# Antibody Fv variants against a VOC family protein from Actinomycetota

Target sequence: MASFPALTHVAVTVSDLTASIEWYTRVFGAPPVLDEDEESGSYHHAVFALGGGTMFGLHAHTGAAPSGTFDERQVGLDHIAFGCTAAELEQWRSRLDELDIAHGGIKAAAYGSGLSFRDPDNIALEFFAPPG

Starting Fv, numbered sequentially along each chain: VH: QVQLQQSGAELVRPGTSVKVSCKASGYTLTSYYIQWIKQRPGQGLEWIGVIAAGNGVTDYNANFKGKATLTADKSSSIVYMQLSSLTSDDSAVYFCARNGEKNNTIIAYWGQGTTLTVSS VL: DVVMTQTPLSLPVSLGDQASISCSSSQSLSSGWPKSYLHWYLQKPGQSPKLLIYKASNRASGVPDRFSGSGSGTYFTLKISRVEAEDLGVYFCSQTHLLTTTFGGGTKLEIK

In silico complex, binder last:
Amino acid sequence: MASFPALTHVAVTVSDLTASIEWYTRVFGAPPVLDEDEESGSYHHAVFALGGGTMFGLHAHTGAAPSGTFDERQVGLDHIAFGCTAAELEQWRSRLDELDIAHGGIKAAAYGSGLSFRDPDNIALEFFAPPG
Amino acid sequence: QVQLQQSGAELVRPGTSVKVSCKASGYTLTSYYIQWIKQRPGQGLEWIGVIAAGNGVTDYNANFKGKATLTADKSSSIVYMQLSSLTSDDSAVYFCARNGEKNNTIIAYWGQGTTLTVSS
Amino acid sequence: DVVMTQTPLSLPVSLGDQASISCSSSQSLSSGWPKSYLHWYLQKPGQSPKLLIYKASNRASGVPDRFSGSGSGTYFTLKISRVEAEDLGVYFCSQTHLLTTTFGGGTKLEIK
């Protein structure tokens, strides 16, 4: 029996796809590898390639009314974390400052350190470094 | 206006390395992918790999892993391809290229090519 | 690995003829997520390649309507309704999947 497969992608629904593509392009440092209507016509998606072959998708659903913002306290997704080293975490803090993206500062705990921030729909994002 | 200006022709000996440059102008380098393509004389096109200049992420054709190394210098708006352990099979024209605005992996803008001659 | 095979390797024509060039893939480009896309390029002598058709059937900006692309899955065709002198050169198909690109071997369109 092969081990359980790795996570290969996540997708989030966004309210303004053009604005979110611009925002995530600045944060990821690369444009989407895909930006098109999904074949069924149910949504338009932009897909970013991350390190290690993981993909991050932005979806704009057709026919949906404009919705509010993300709230991690509702049942569903709480947050998405991107792994890095402790040294890299400080570099990401400086990068978020350069991009004028508000963040919670680096918070240390026994299990590692996190740097939390929000996308344009308030989706909870984090850079996370294990101890060391 | 989008332009990709490549470094000039190279004549080199087998076993050495060479570094070809691709200078971008007319757009923000860090928002696009740069791809590299090999064409031997009278032959077809062979994809070498791609770099996202904004974060340095690369992907390579398996045939070029260990042969080609892509890097970017964001401050100078230059992308580099280094070819190592050169042989006569590496003699070719090498193109850098950029994706189109809406189709981020579709090659749309090409540099003029750099001719590499590896002679023994 | 996806292999792209073009036929014919050489296509002699007279000006004004219709021309048809085929490209086949070793795997369906319509399956999988994200799916793969087929493109066509023309390389005129002494020049860099130029994009003609993207995503099988869409003409790039400035490409005359005598060029058309069609096909899906594993088989794709580029047609030129009336060949003009500026159309001569080598035609390449390619496929893209995420960051990866694969080219076909090329088809030389030349005067009979």
């Amino acid at each position: 029996m092969a081990s359980f497969p790795a996570l290969t992608h996540v997708a989030v629904t966004v309210s303004d796809l053009t604005a979110s593509i611009e925002w995530y392009t600045r944060v990821f440092g690369a444009p989407p590898v895909l930006d098109e209507d999904e074949e069924s016509g149910s949504y338009h998606h932009a897909v970013f390639a991350l390190g290690g072959g993981t993909m991050f998708g932005l979806h704009a659903h057709t026919g949906a009314a404009p919705s509010g913002t993300f709230d991690e306290r509702q049942v569903g997704l709480d947050h998405i974390a991107f792994g890095c080293t402790a040294a890299e975490l400080e570099q990401w803090r400086s990068r978020l400052d350069e991009l004028d993206i508000a963040h919670g500062g680096i918070k240390a705990a026994a299990y590692g350190s996190g740097l939390s921030f929000r996308d344009p729909d308030n989706i909870a994002l984090e850079f996370f470094a294990p101890p060391g | 206006q989008v332009q990709l200006q490549q470094s000039g022709a190279e004549l080199v000996r087998p076993g050495t390395s060479v570094k070809v440059s691709c200078k971008a102008s007319g757009y923000t380098l860090t928002s696009y992918y740069i791809q590299w393509i090999k064409q031997r004389p009278g032959q077809g096109l062979e994809w070498i790999g791609v770099i996202a200049a904004g974060n340095g992420v690369t992907d390579y054709n398996a045939n070029f892993k260990g042969k080609a190394t892509l890097t970017a210098d964001k401050s100078s708006s230059i992308v580099y391809m280094q070819l190592s352990s050169l042989t006569s099979d590496d003699s070719a024209v090498y193109f850098c290229a950029r994706n189109g605005e809406k189709n981020n992996t579709i090659i749309a803008y090409w540099g003029q090519g750099t001719t590499l001659t590896v002679s023994s | 690995d996806v292999v792209m095979t073009q036929t014919p390797l050489s296509l002699p024509v007279s000006l004004g003829d219709q021309a048809s060039i085929s490209c086949s893939s070793s795997q369906s480009l319509s399956s999988g997520w994200p799916k793969s896309y087929l493109h066509w390029y023309l390389q005129k002598p002494g020049q860099s390649p130029k994009l003609l058709i993207y995503k099988a059937s869409n003409r790039a900006s400035g490409v005359p309507d005598r060029f058309s692309g069609s096909g899906s899955g594993t088989y794709f065709t580029l047609k030129i309704s009336r060949v003009e002198a500026e159309d001569l050169g080598v035609y390449f198909c390619s496929q893209t999947h995420l960051l990866t690109t694969t080219f076909g071997g090329g088809t030389k369109l030349e005067i009979k």

All structures and binding effects here were predicted by computer, not measured.

Variant 1 combined heavy Y33N and light Y37V. Heavy Y33 (CDR-H1) lay against target A30, P31 and V33 and hydrogen-bonded to the P31 backbone, while light Y37 (CDR-L1) contacted target L34 and hydrogen-bonded to E36. Predicted binding suffered badly. The variant could not be placed reliably, so its contacts were unknown, but shrinking both rings probably removed too much packing and hydrogen bonding.

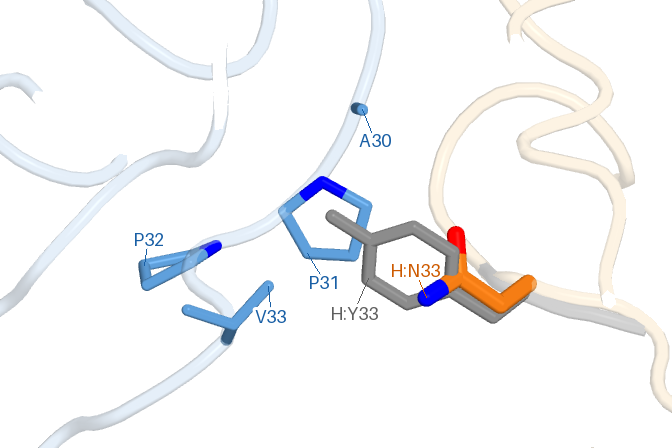
Heavy Y33N laid onto the earlier pose near target A30, P31, P32 and V33, with the old side chain gray, the new one orange and target residues blue. These views use one predicted model apiece and draw its polar contacts as dashes; a bond that most other predictions lack is treated as absent in the text.

Variant 2 carried light K35R and light L98F. Light K35 (CDR-L1) formed a salt bridge with target E39, and light L98 (CDR-L3) touched target V33 and M55. The modeled pair appeared to leave binding about the same, and the starting design remained the current lead. Arginine kept the bridge, and phenylalanine traded V33 for A49 while holding M55. Preserving charge and hydrophobicity was apparently enough.

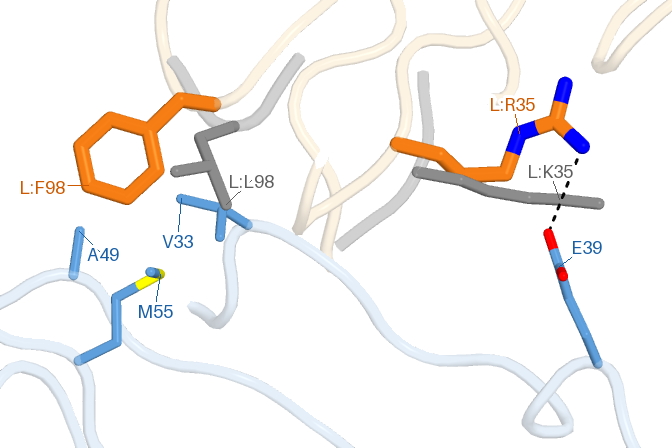
Light K35R and L98F with target V33, E39, A49 and M55.

Variant 3 introduced heavy N104G and light Y37H. Heavy N104 (CDR-H3) only grazed target P32 and V33, and light Y37 met target L34 and E36. Predicted binding improved, and this became the current lead. Histidine gave up L34 but stayed against E36 and kept the hydrogen bond, while glycine also brushed L34. A compact donor ring may suit that glutamate, or glycine may let the loop settle, but the two effects were not separated.

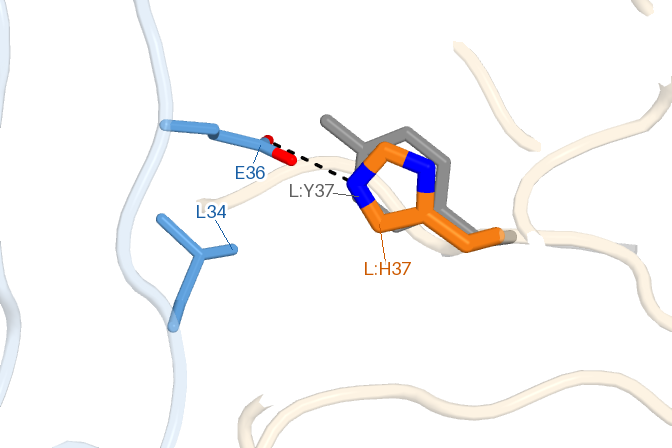
Light Y37H with target L34 and E36.

Variant 4 paired heavy N55I with the reversion light H37Y. Heavy N55 (CDR-H2) hydrogen-bonded to the backbone of target F28 and G29, and light H37 engaged target E36. With these replacements, the model showed looser binding. Isoleucine, which has no polar side-chain group, moved to target W92, and tyrosine kept only the hydrogen bond to E36. Heavy G104 gained a backbone bond to target P32, but heavy Y33 lost its P31 bond and V33 contact. Weaker anchoring to the target backbone was a plausible cause.

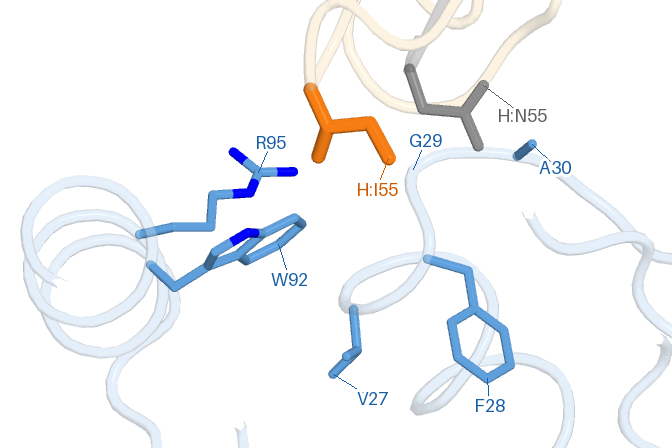
Heavy N55I with target V27, F28, G29, A30, W92 and R95.

Variant 5 made heavy Y33R and heavy N55D, where tyrosine had covered target A30, P31 and V33 and asparagine had bonded to F28 and G29. The predicted effect, judged against the current lead, was a large reduction in binding. Arginine bonded to the backbone of target P31 and P32 but left A30 and V33. Aspartate kept only the backbone bond to G29, probably because its side chain cannot donate to a carbonyl. Charged groups seemed poorly suited to this largely nonpolar stretch.

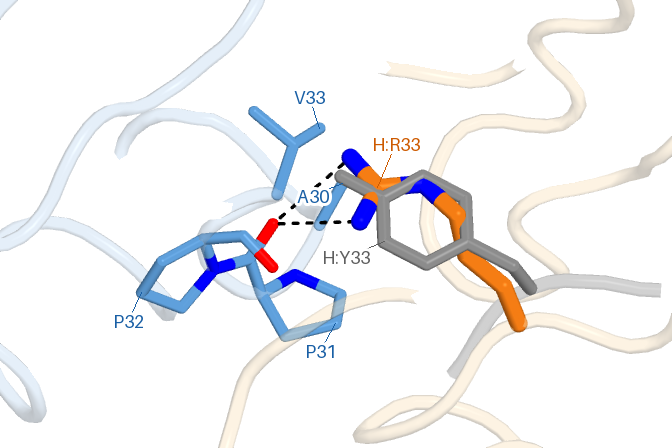
Heavy Y33R with target A30, P31, P32 and V33.

Variant 6 combined heavy G54Y and light L99I. Heavy G54 (CDR-H2) skimmed target G29, and light L99 (CDR-L3) rested on target V33 and A49. Binding was predicted to suffer. Tyrosine reached G29 and hydrogen-bonded to target R95, but isoleucine drew back from both its partners. Heavy N55 also lost its backbone bond to G29, and light H37 its packing against E36. The new contacts apparently did not repay the disruption.

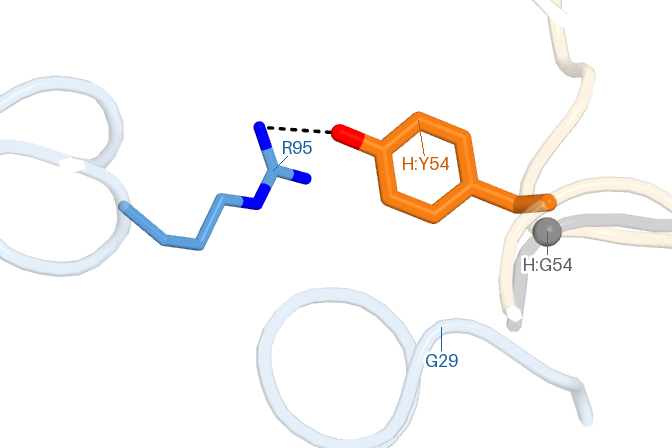
Heavy G54Y with target G29 and R95.

Variant 7 carried heavy G104R and light L98T. The glycine lightly touched target P32 through L34, and the leucine now contacted only target M55. In the model, the pair severely impaired binding. Arginine merely skimmed target P31 through D35, forming no salt bridge, while threonine touched V33 and M55. Heavy T105 lost target V33, and light L99 lost A49. An unpaired charge or a more polar residue on the hydrophobic strands could have been responsible.

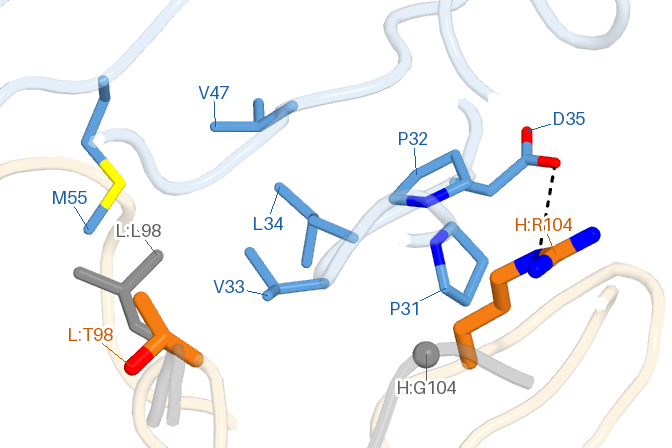
Heavy G104R and light L98T with target P31 through D35, V47 and M55.

Variant 8 introduced light P34V and light L98V. Light P34 (CDR-L1) sat against target L34 and M55, and light L98 against M55. Binding after these replacements was predicted to improve, making this the current lead. Light V34 kept both partners and added target V47, and light V98 held M55, although heavy N55 lost its backbone bond to G29. Small branched side chains may fit these hydrophobic strands well, though neither valine was tested alone.

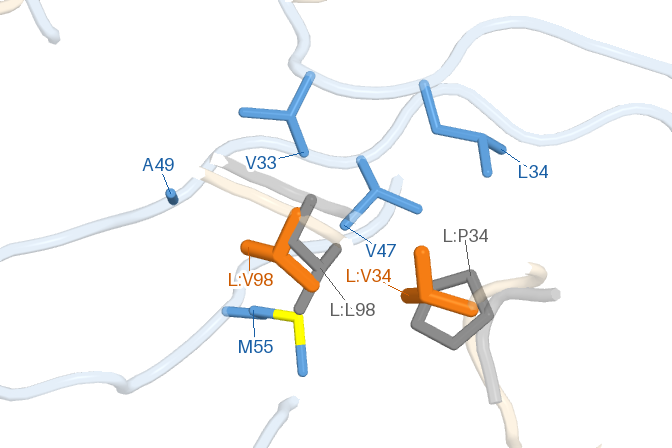
Light P34V and L98V with target V33, L34, V47, A49 and M55.

Variant 9 paired heavy G54S with heavy N55I. The glycine was marginally in contact with target G29, while the asparagine touched G29 and bonded to the F28 backbone. The model showed much looser binding. Serine bonded to the G29 backbone and heavy S31 picked up target A30, but isoleucine scarcely reached F28 or G29. As in variant 4, losing the amide was a likely cost, and losing glycine may also have strained the loop.

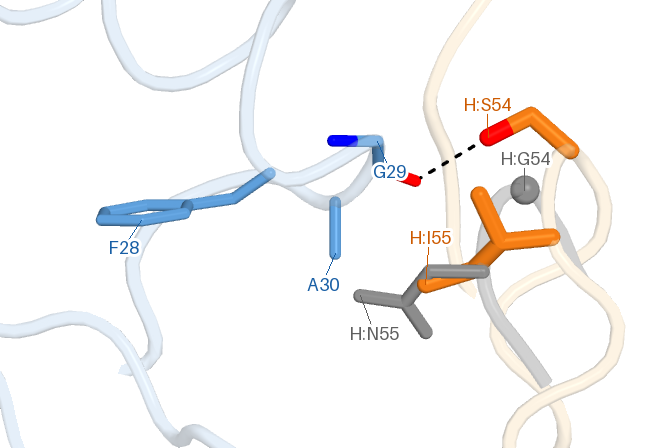
Heavy G54S and N55I with target F28, G29 and A30.

Variant 10 made heavy S31Y and heavy N103S. Heavy S31 (CDR-H1) just reached target P31, and heavy N103 (CDR-H3) had no consistent contact. The computed effect on binding was an improvement, and both replacements entered the current lead. Tyrosine spread across target T25, R26, G29 and A30, where a helix runs into a loop, and hydrogen-bonded to R95. That added surface was the visible explanation, although heavy S103, still out of contact, could have helped indirectly.

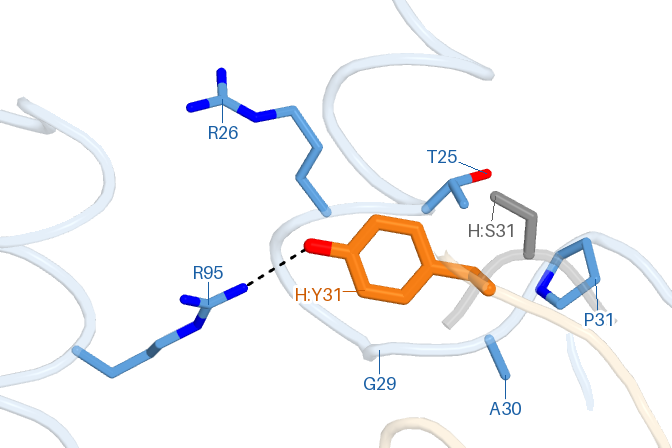
Heavy S31Y with target T25, R26, G29, A30, P31 and R95.

Variant 11 combined the reversion heavy Y31S with heavy T105M. The tyrosine covered the target helix end and bonded to R95, and heavy T105 (CDR-H3) touched target V33. Predicted binding fell. Serine only grazed P31, methionine found nothing beyond V33, and light W33 lost target G57. Giving up the tyrosine's surface with nothing in return may have accounted for the decline.

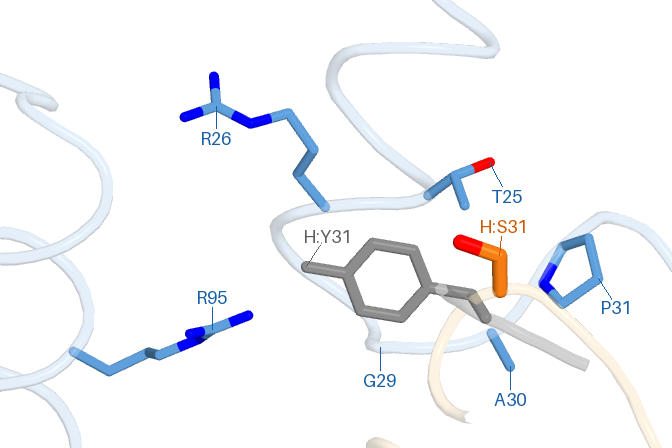
Heavy Y31S with target T25, R26, G29, A30, P31 and R95.

Variant 12 carried heavy A53P and heavy T105M. Heavy A53 (CDR-H2) had no regular target partner, and the threonine contacted target V33. As modeled, these replacements impaired binding. Proline made no steady contact either, methionine stayed on V33, and heavy Y31 lost target G29. The contacts explained little, though proline may have distorted its loop.

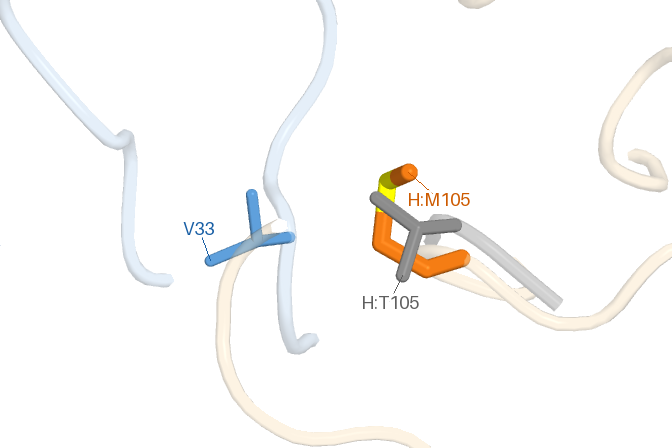
Heavy T105M with target V33.

Variant 13 introduced heavy T105M and the reversion light V98L, at residues touching target V33 and M55 respectively. Predicted binding was essentially unchanged, and the current lead was kept. Methionine held V33, leucine added V33 to M55, and heavy V57 gained target L50. Meanwhile, light V34 lost target V47 and M55, and light W33 lost G57. Hydrophobic contact seemed to have been redistributed without net benefit.

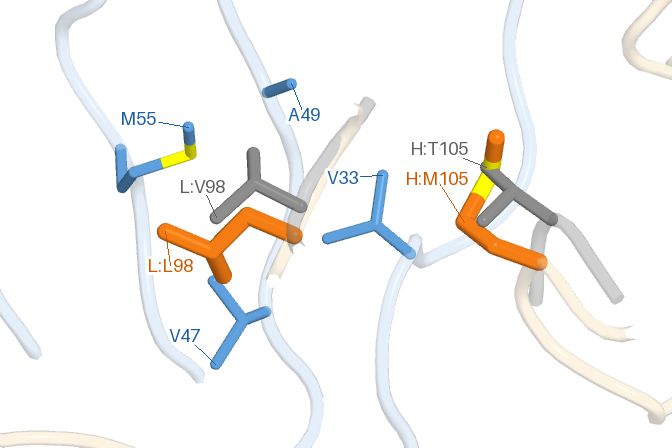
Heavy T105M and light V98L with target V33, V47, A49 and M55.

Variant 14 paired heavy L29F with light S30N. Heavy L29 (CDR-H1) had no lasting target contact, and light S30 (CDR-L1) brushed target E39. Looser binding was predicted. Neither position changed its contacts, but heavy Y31 lost target G29 and light W33 lost G57. Any cause was probably indirect, such as the larger phenylalanine shifting its loop.

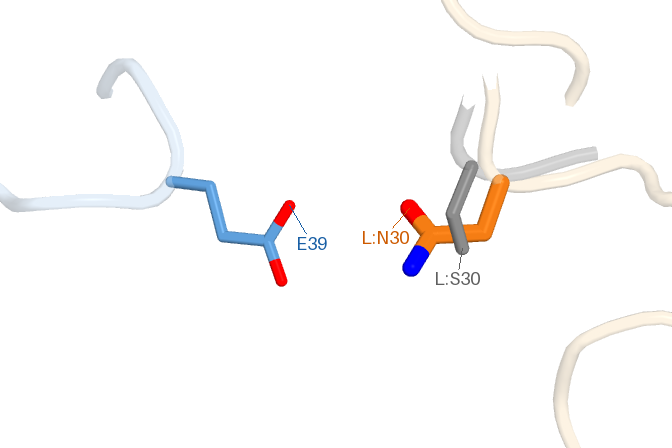
Light S30N with target E39.

Variant 15 made two reversions, heavy Y31S and light V98L, replacing the tyrosine on the target helix end and the valine on target M55. The predicted effect on binding was roughly neutral, so the current lead stood. Serine again only grazed P31, and leucine touched V33 and M55. Heavy V57 gained target L50, light V34 exchanged target V47 and M55 for H45, and light W33 lost G57. Heavy Y31 was thus dispensable here, perhaps because the repacking compensated.

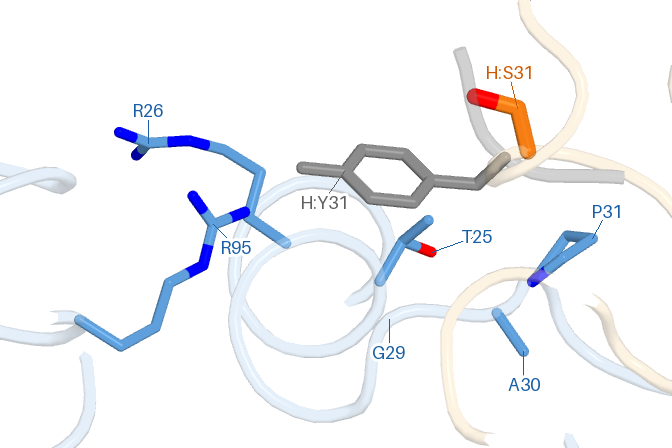
Heavy Y31S with target T25, R26, G29, A30, P31 and R95.

Variant 16 combined heavy G104Y and light L99F. The glycine skimmed target P32 and V33, and the leucine spanned target V33 and A49. Binding suffered in the prediction. Tyrosine lay against target P31, P32 and D35, and light V98 gained V33, but phenylalanine lost A49. Heavy Y33 also lost target V33, light V34 lost L34, and light W33 lost G57. The added bulk may have displaced established contacts.

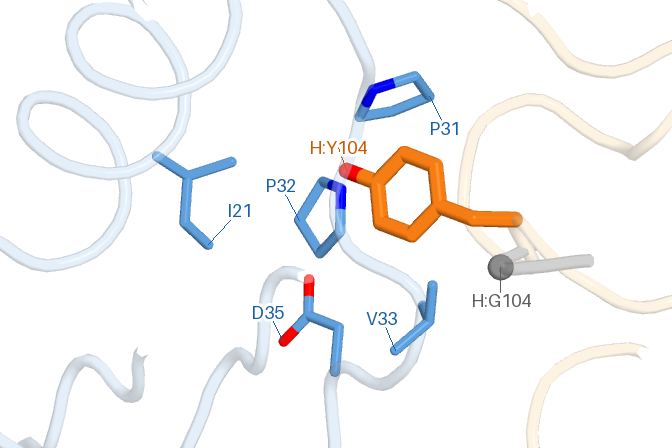
Heavy G104Y with target I21, P31, P32, V33 and D35.

Variant 17 carried heavy G104R and light L99I, again replacing the glycine near target P32 and V33 and the leucine on V33 and A49. The modeled pair greatly impaired binding. Arginine found no stable partner, isoleucine kept only V33, and light W33 lost target G57. Both variants with heavy R104 fell sharply, which suggested that the arginine was the larger liability, although it was never isolated.

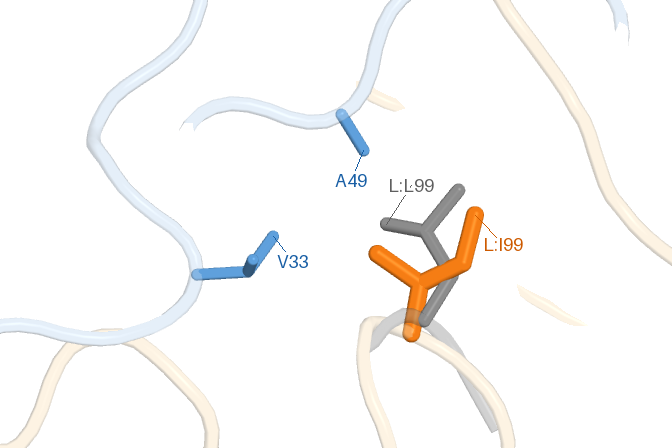
Light L99I with target V33 and A49.

The best design overall was variant 10, with a confidently modeled interface and predicted binding far better than the start. It carried heavy S31Y, N103S and N104G and light P34V, Y37H and L98V.

Final sequence: VH: QVQLQQSGAELVRPGTSVKVSCKASGYTLTYYYIQWIKQRPGQGLEWIGVIAAGNGVTDYNANFKGKATLTADKSSSIVYMQLSSLTSDDSAVYFCARNGEKSGTIIAYWGQGTTLTVSS VL: DVVMTQTPLSLPVSLGDQASISCSSSQSLSSGWVKSHLHWYLQKPGQSPKLLIYKASNRASGVPDRFSGSGSGTYFTLKISRVEAEDLGVYFCSQTHVLTTTFGGGTKLEIK

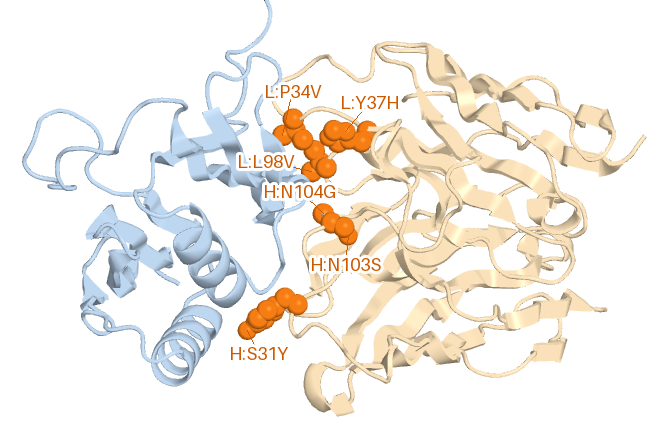
The final complex, with the target pale blue, the binder pale orange and side chains that differ from the start as orange spheres.

On the target's hydrophobic strands, the predictions favored nonpolar light-chain residues: W33 over target H9, V47, M55 and G57, valine at light 34 over L34, V47 and M55, and leucine at light 99 over V33 and A49. Light 98 accepted valine, leucine or phenylalanine against target M55. The acidic edge was met by donors and positive charges, with light H37 and K55 at target E36 and lysine or arginine at light 35 for E39.

Along target F28 through V33, the predictions favored neutral side chains that could both pack and bond to backbone, namely heavy Y33 and N55. Heavy T105 and V57 added contact with target V33 and G51. Heavy Y31 extended the interface to the helix end and R95, though its benefit depended on context.

The predictions argued against replacing heavy Y33, G54 or N55 or light L99, and against bulk or positive charge at heavy 104. Because replacements always came in pairs, these preferences remained inferences. New contacts often came at the expense of existing ones, so the modeled interface as a whole was the better guide.